# Mutating a nanobody against the sulfurtransferase TusA

Target, TusA: MTEHDAPIDQPFDATLDAIGLLCPLPVLKARKRLKALTAGAVLQVLADDPAAIIDLPHFCNEAGHVFLGQNQAEGHQIYLIRKGN

Starting nanobody: EVQLVESGGGLVQPGGSLTLSCAASGSTDSFDIMAWYRQAPGKKRELVAGITGDKRAGYMDSVKGRFTISRDNAKNSVYLQMNSLRAEDTAVYYCAAWQRRGGKSEIYWGQGTLVTVSS

Co-folded model of the target and the binder:
């Protein structure tokens, strides 16, 4: 089985580039960006700290956002988060 | 050489349970993060659950309350207890593990184990 990077083809309204940042920074920046978005908007987050695969879903649950999913890309992770109310 | 080997897949009825196991070999060091991904036919490979070395766990919403991830650090192993299985859980399940090397994370994948949920 060959590893595949998933294509980034799902719609999103904004992108946060958090590559190179260690936790908690990707979560803190995602929180700030989501505050500026309207409910229902989708934020794409790019990160490469593997702790984000746990911390971002946890943040979404705490903050009332919807964790839409995570795909592994070449050298980083791609997350989609829908802003809740 | 790091190798991840999944086991525990199979055919199960809706509402049933399975436990997936993944053992890492070829490394004496523990992994920072271990995780389960799955890929259903025609879909992208997606994160199911992840767990840190200090056993903090994260789950995709559709499996929360039904799946439990756990790990045994001494054995470099990760497990996925899957309860209340549904047809939509049918997929090849992959084990993944991360090790940090000089500020970069190396990711290792297993070969996959098939879970089929069918009447």
């Amino acid at each position: 089985m060959t590893e595949h990077d998933a294509p980034i083809d799902q719609p999103f309204d904004a992108t946060l580039d958090a590559i190179g940042l260690l936790c908690p920074l990707p979560v803190l920046k995602a929180r700030k960006r989501l505050k500026a978005l309207t409910a229902g908007a989708v934020l794409q987050v790019l990160a490469d700290d593997p702790a984000a695969i746990i911390d971002l879903p946890h943040f979404c649950n705490e903050a009332g956002h919807v964790f839409l999913g995570q795909n592994q890309a070449e050298g980083h992770q791609i997350y989609l988060i829908r802003k809740g109310n | 050489e790091v190798q991840l080997v999944e086991s525990g897949g199979g055919l199960v009825q809706p509402g049933g349970s399975l436990t997936l196991s993944c053992a890492a070999s070829g490394s004496t060091d523990s992994f920072d993060i271990m995780a389960w991904y799955r890929q259903a036919p025609g879909k992208k490979r997606e994160l199911v659950a992840g767990i840190t070395g200090d056993k903090r766990a994260g789950y995709m919403d559709s499996v929360k309350g039904r799946f439990t991830i756990s790990r045994d650090n001494a054995k470099n192993s990760v497990y996925l207890q899957m309860n209340s299985l549904r047809a939509e859980d049918t997929a090849v399940y992959y084990c993944a593990a991360w090790q940090r090397r000089g500020g970069k994370s190396e990711i290792y994948w297993g070969q996959g184990t098939l879970v089929t949920v069918s009447s």

The site centred on a helical stretch of TusA bearing the nonpolar P50, I53 and I54 and the acidic D55. The nanobody's binding loops (CDRs) gathered around it, while framework residues Y37 and W109 met target Q70 and Q72 on a strand. Numbering is sequential along each chain and follows no antibody scheme.

Every structure and binding outcome here was computed, and none was measured. Each mutant was made from, and compared with, the best design so far, called the template.

## I33Y and R56K

Binder I33, in CDR1, rested on target P50, while R56, in CDR2, lay against target I54 and formed a salt bridge with D55. Computed against the template, I33Y with R56K was strongly negative for binding. No reliable binding geometry emerged. The tyrosine may have been too bulky, or lysine a poor substitute for arginine.

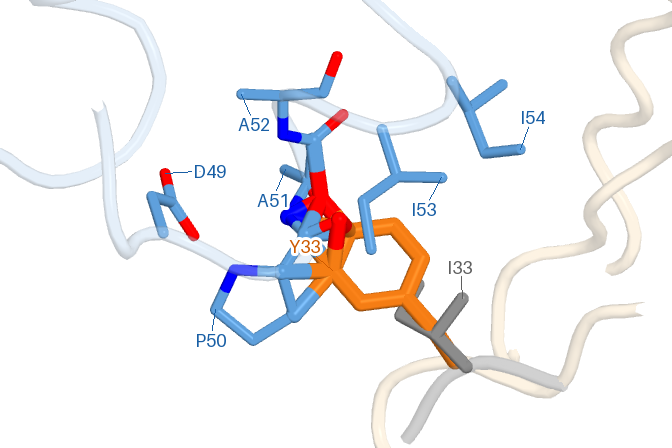
I33Y near target P50, I53 and I54, with the old side chain gray, the new one orange and target residues blue. These views use one predicted model apiece and draw its polar contacts as dashes; the text counts only contacts that most of the models share.

## G50N and I51L

These CDR2 mutations replaced two residues that only grazed target I54. Introduced together, they severely impaired predicted binding. The nanobody could not be placed with confidence, possibly because asparagine needed room that glycine had left free.

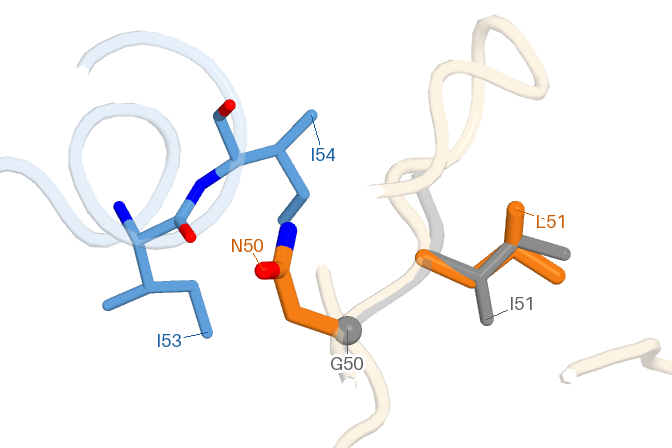
G50N and I51L, overlaid on the template's pose, beside target I53 and I54.

## R100D

R100D reversed the charge of a CDR3 residue that lightly brushed target L22. Carrying it, the binder formed a weaker predicted interaction than the template, and its placement was uncertain. The nearby target loop held D48 and D49, which may have repelled another carboxylate.

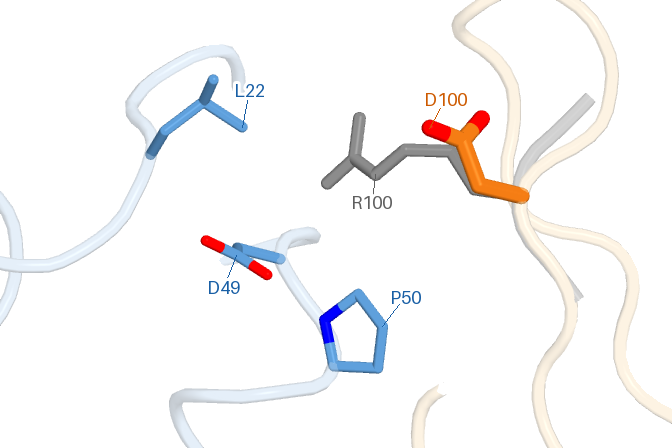
R100D, overlaid on the template's pose, with target L22, D49 and P50.

## A35L and G50I

Binder A35, in CDR1, had no consistent target contact, and G50 only skimmed target I54. A35L with G50I rendered the modelled binder far less sticky, with no dependable pose. Both mutations added bulk, so crowding at the interface or within the nanobody was plausible.

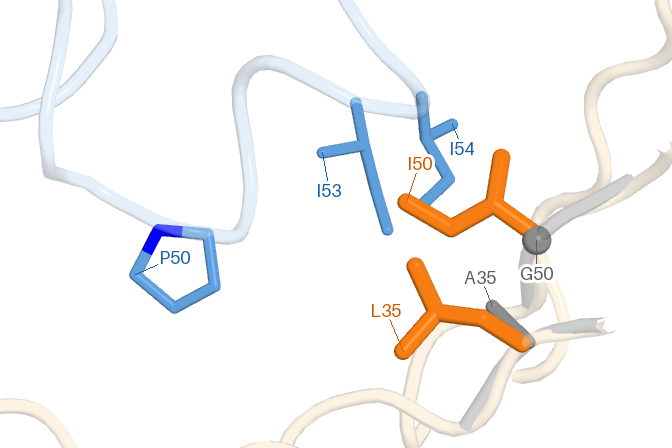
G50I and A35L, overlaid on the template's pose, with target P50, I53 and I54.

## I51V and G58M

CDR2 residues I51 and G58 each made marginal contact with target I54. In the calculation, I51V with G58M was highly unfavorable for binding. No well-defined complex resulted, and the faint original contacts did not explain the loss.

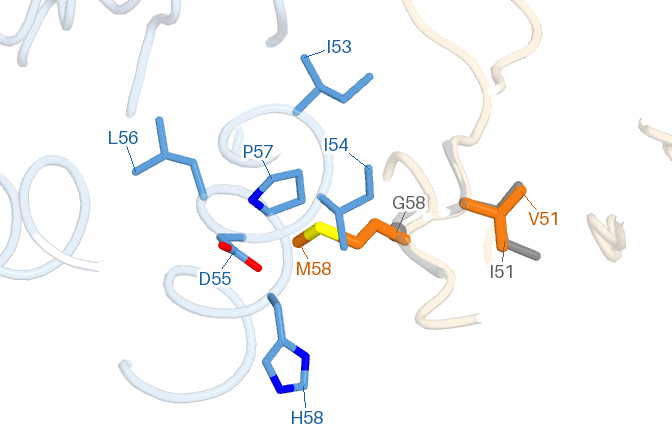
G58M and I51V, overlaid on the template's pose, near target I53, I54 and P57.

## T52F and S105Y

Binder T52, in CDR2, sat against target I54, and S105, in CDR3, against target P50. When introduced, T52F and S105Y had essentially no effect on predicted binding. The phenylalanine covered target A51 as well as I54, and the tyrosine stayed on P50. The added aromatic surface brought no evident net benefit, and neither mutation was kept.

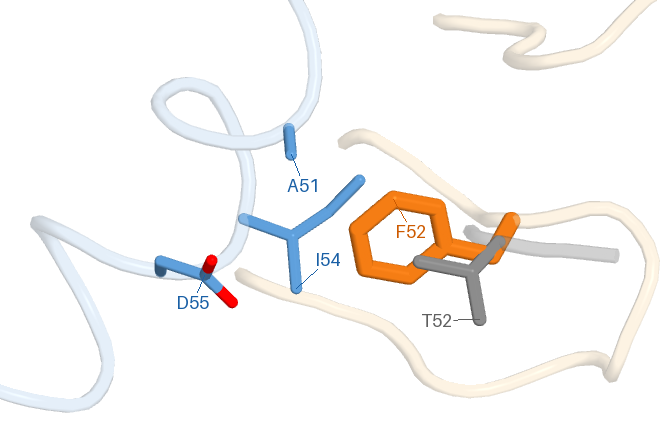
T52F with target A51, I54 and D55.

## T52M

T52M changed only the threonine lying on target I54. This mutant's predicted interaction roughly matched the template's. Methionine retained the same contact, suggesting that this position tolerated quite different shapes. The starting design remained the template.

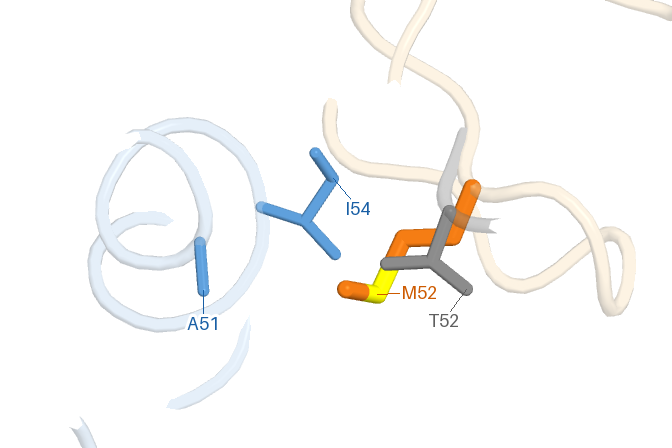
T52M with target A51 and I54.

## G50F and Y59V

In CDR2, G50 scarcely reached target I54, and Y59 scarcely reached target P57. G50F with Y59V made the binder much less sticky in the model. No trustworthy pose was found. A ring in place of glycine may have obstructed the target helix, although losing the tyrosine could also have mattered.

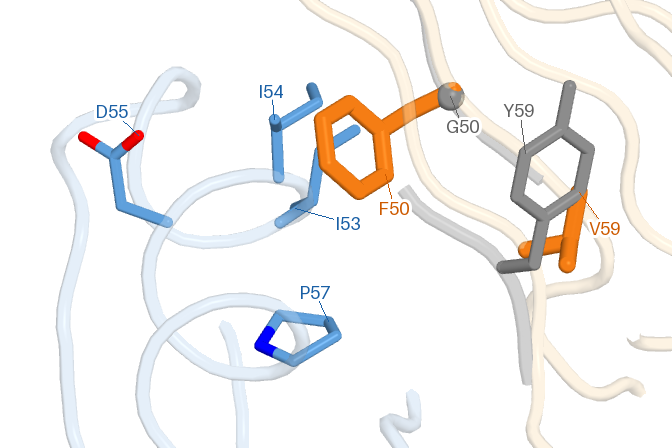
G50F and Y59V, overlaid on the template's pose, with target I53, I54 and P57.

## W98F and S105L

In CDR3, W98 lay on target P50 and I53, and S105 also met target P50. Computed against the template, W98F with S105L was strongly positive for binding.

The pose shifted. Binder F98 kept target I53, while L105 lay against target D48, P50 and H76 and made a backbone-to-backbone hydrogen bond with G75. Binder D32 and M60 gained packing on target P50 and P57, respectively, and binder D61 hydrogen-bonded to target N61. Binder R45, L47 and T52 lost their respective contacts with target N71, Q70 and I54. A smaller ring and a larger nonpolar neighbor may have let the nanobody settle more favorably, though neither mutation was tested alone. This mutant became the template.

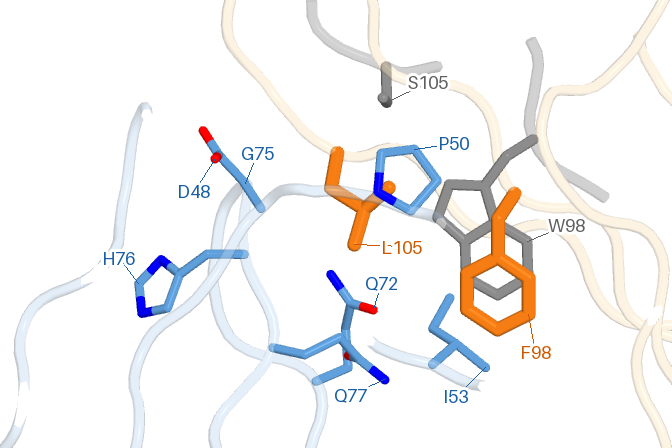
S105L and W98F with target D48, P50, I53, G75 and H76.

## I33V

I33V trimmed one carbon from the CDR1 residue resting on target P50. When introduced, it improved predicted binding. Valine reached target I53 and I54 as well as P50, suggesting that a shorter side chain let the helix approach more closely. Binder R45 gained packing and a hydrogen bond with target H4, while binder Y37 lost its hydrogen bond to target Q70. I33V was carried forward.

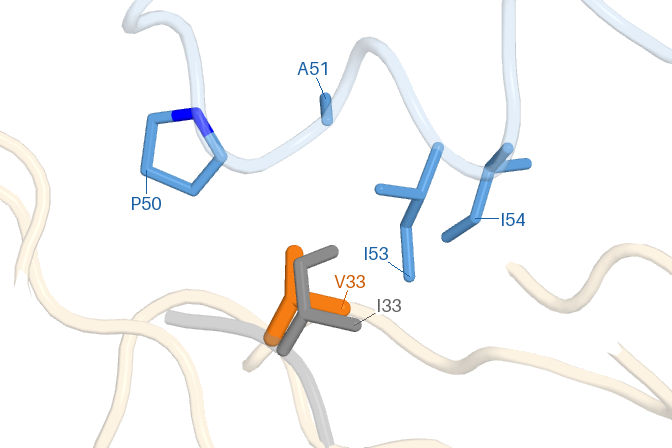
I33V with target P50, A51, I53 and I54.

## A57T

Binder A57, in CDR2, had no persistent contact with TusA. Carrying A57T, the binder was expected to interact more weakly than the template. The threonine merely grazed target I54, which did not account for the decline.

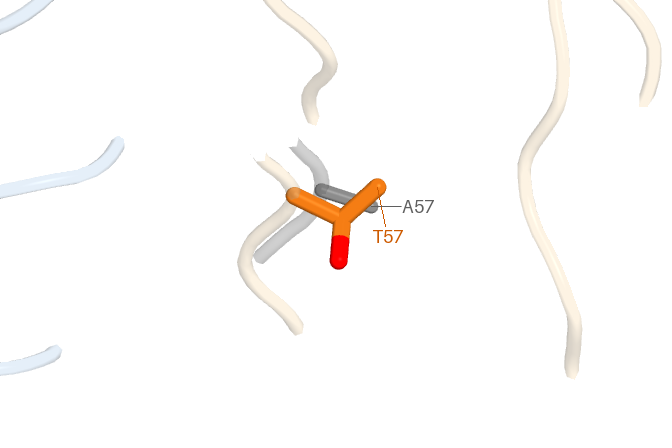
A57T in the binder, with no target residue close enough to be drawn.

## I51W

Binder I51 still only brushed target I54. I51W rendered the nanobody far less sticky in the prediction. Tryptophan made no better contact, while binder R45 lost its hold on target H4, and binder M60 came away from target P57. The large ring may have acted indirectly, by disturbing the nanobody's own packing.

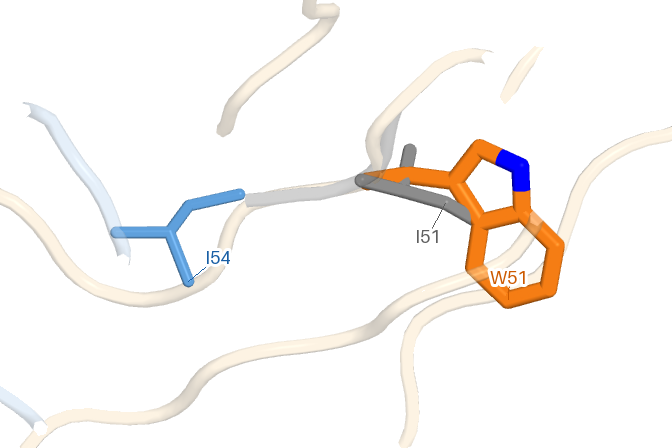
I51W with target I54.

## G50A and R100P

Binder G50 remained a marginal neighbor of target I54, but R100 now lay across target L22, D48 and P50, forming a salt bridge with D48. The computed effect of G50A with R100P was strongly negative. In a different pose, binder A50 met target P50, and the new proline had no stable target contact. Loss of the arginine was a likely cause, though a constrained loop or the added methyl group could have contributed.

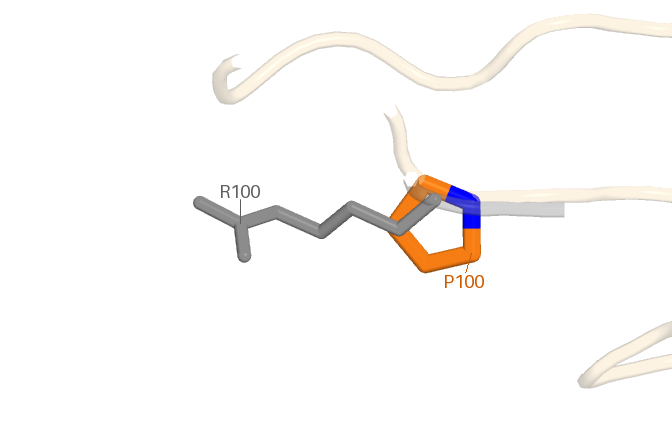
R100P, with the template overlaid on the mutant's pose and no target residue close enough to be drawn.

## R100W and G103R

These CDR3 mutations replaced the arginine paired with target D48 and a glycine that hardly touched the same aspartate. Together they greatly impaired predicted binding, leaving no credible pose. Tryptophan could not supply the salt bridge, and an arginine three positions along apparently did not compensate.

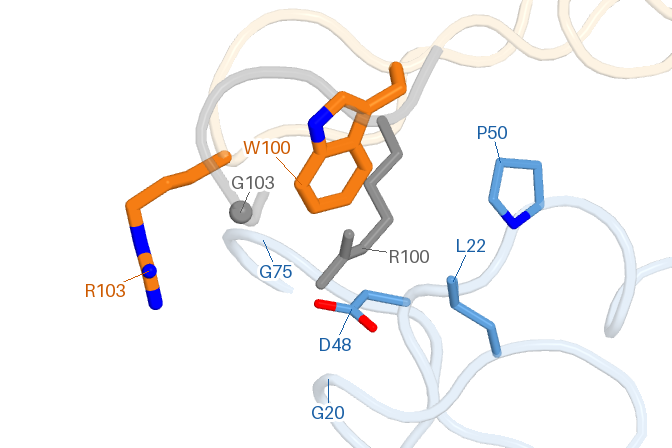
R100W and G103R with target L22, D48, P50 and G75.

## L105Q and I107D

In CDR3, L105 contacted target D48, P50 and H76 and the backbone of G75, while I107 lay on target Q72 and Q77. Carrying L105Q and I107D, the binder formed a stronger predicted interaction than the template.

Binder Q105 hydrogen-bonded to target Q72, Q77 and the backbone of D48, and rested on G75. Binder D107 stayed against target Q72. Binder Y37 regained its hydrogen bond to target Q70, and binder F98 and W109 gained packing on target P50 and Q72, respectively. Contacts from binder R45 to target H4 and binder K104 to target G75 were lost. Glutamine's amide, both donor and acceptor, probably suited this polar patch, although its effect was not separated from the aspartate's. Both mutations entered the template.

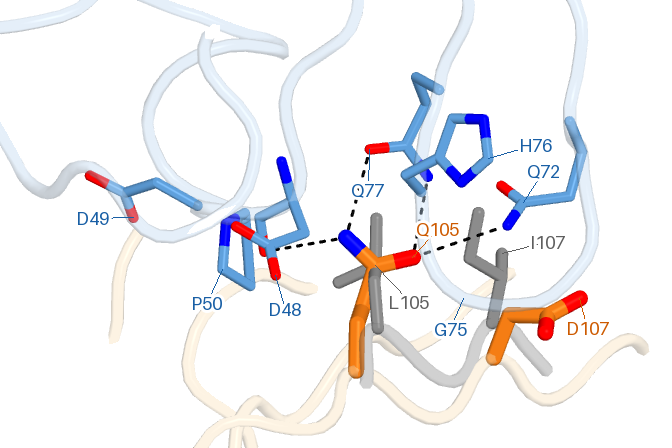
L105Q and I107D with target D48, Q72, G75 and Q77.

## D32E and R56E

Binder D32, in CDR1, leaned on target P50, and binder R56 formed a salt bridge with target D55. D32E with R56E left the modelled binder much less sticky, without a reliable pose. Glutamate facing target D55 probably turned attraction into repulsion, though lengthening binder D32 may also have hurt.

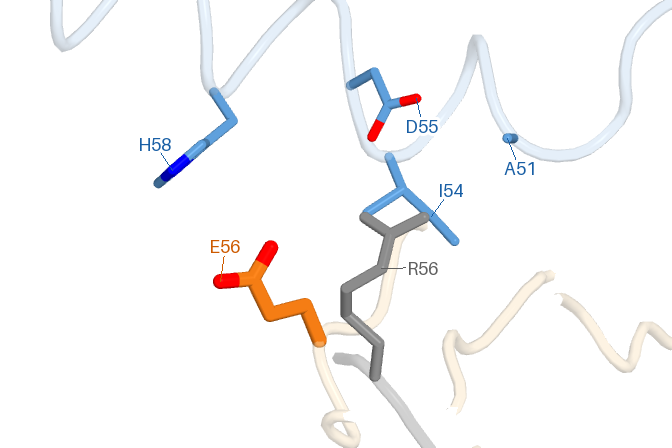
R56E with target A51, I54, D55 and H58.

## The design with I33V, W98F, S105Q and I107D

The best design carried these four changes and was predicted to bind far better than the starting nanobody, through a confidently modelled interface.

Final nanobody: EVQLVESGGGLVQPGGSLTLSCAASGSTDSFDVMAWYRQAPGKKRELVAGITGDKRAGYMDSVKGRFTISRDNAKNSVYLQMNSLRAEDTAVYYCAAFQRRGGKQEDYWGQGTLVTVSS

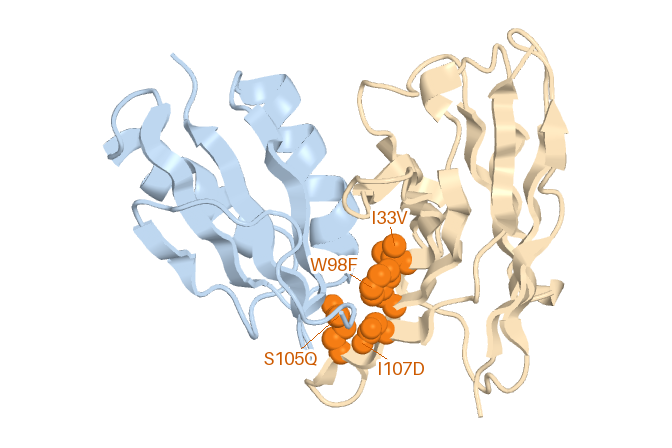
The whole final complex, with TusA pale blue, the nanobody pale orange and side chains that differ from the start as orange spheres.

## What TusA wanted from a binder

The predictions favored moderately sized nonpolar side chains over target P50, I53 and I54, supplied by binder V33, L47 and F98. Binder D32 also lay on target P50, and binder M60 extended the packing to target P57 and F67.

Around this core, they favored matched polar groups. Binder R56, R100 and R45 paired with target D55, D48 and E3, respectively. Binder Q105 and D107, as a pair, suited the patch around target Q72 and Q77 better than leucine and isoleucine. The framework also took part, with Y37 and D61 hydrogen-bonding to target Q70 and N61, and W109 resting on target Q72.

The predictions disfavored every mutant that replaced binder R56, R100 or G50, although only R100 was changed alone. Tryptophan at binder position 51 and threonine at 57 were each unfavorable, and enlarging position 52 brought no evident gain. Overall, they favored keeping both loop arginines, fitting the helix closely and avoiding extra bulk in CDR2.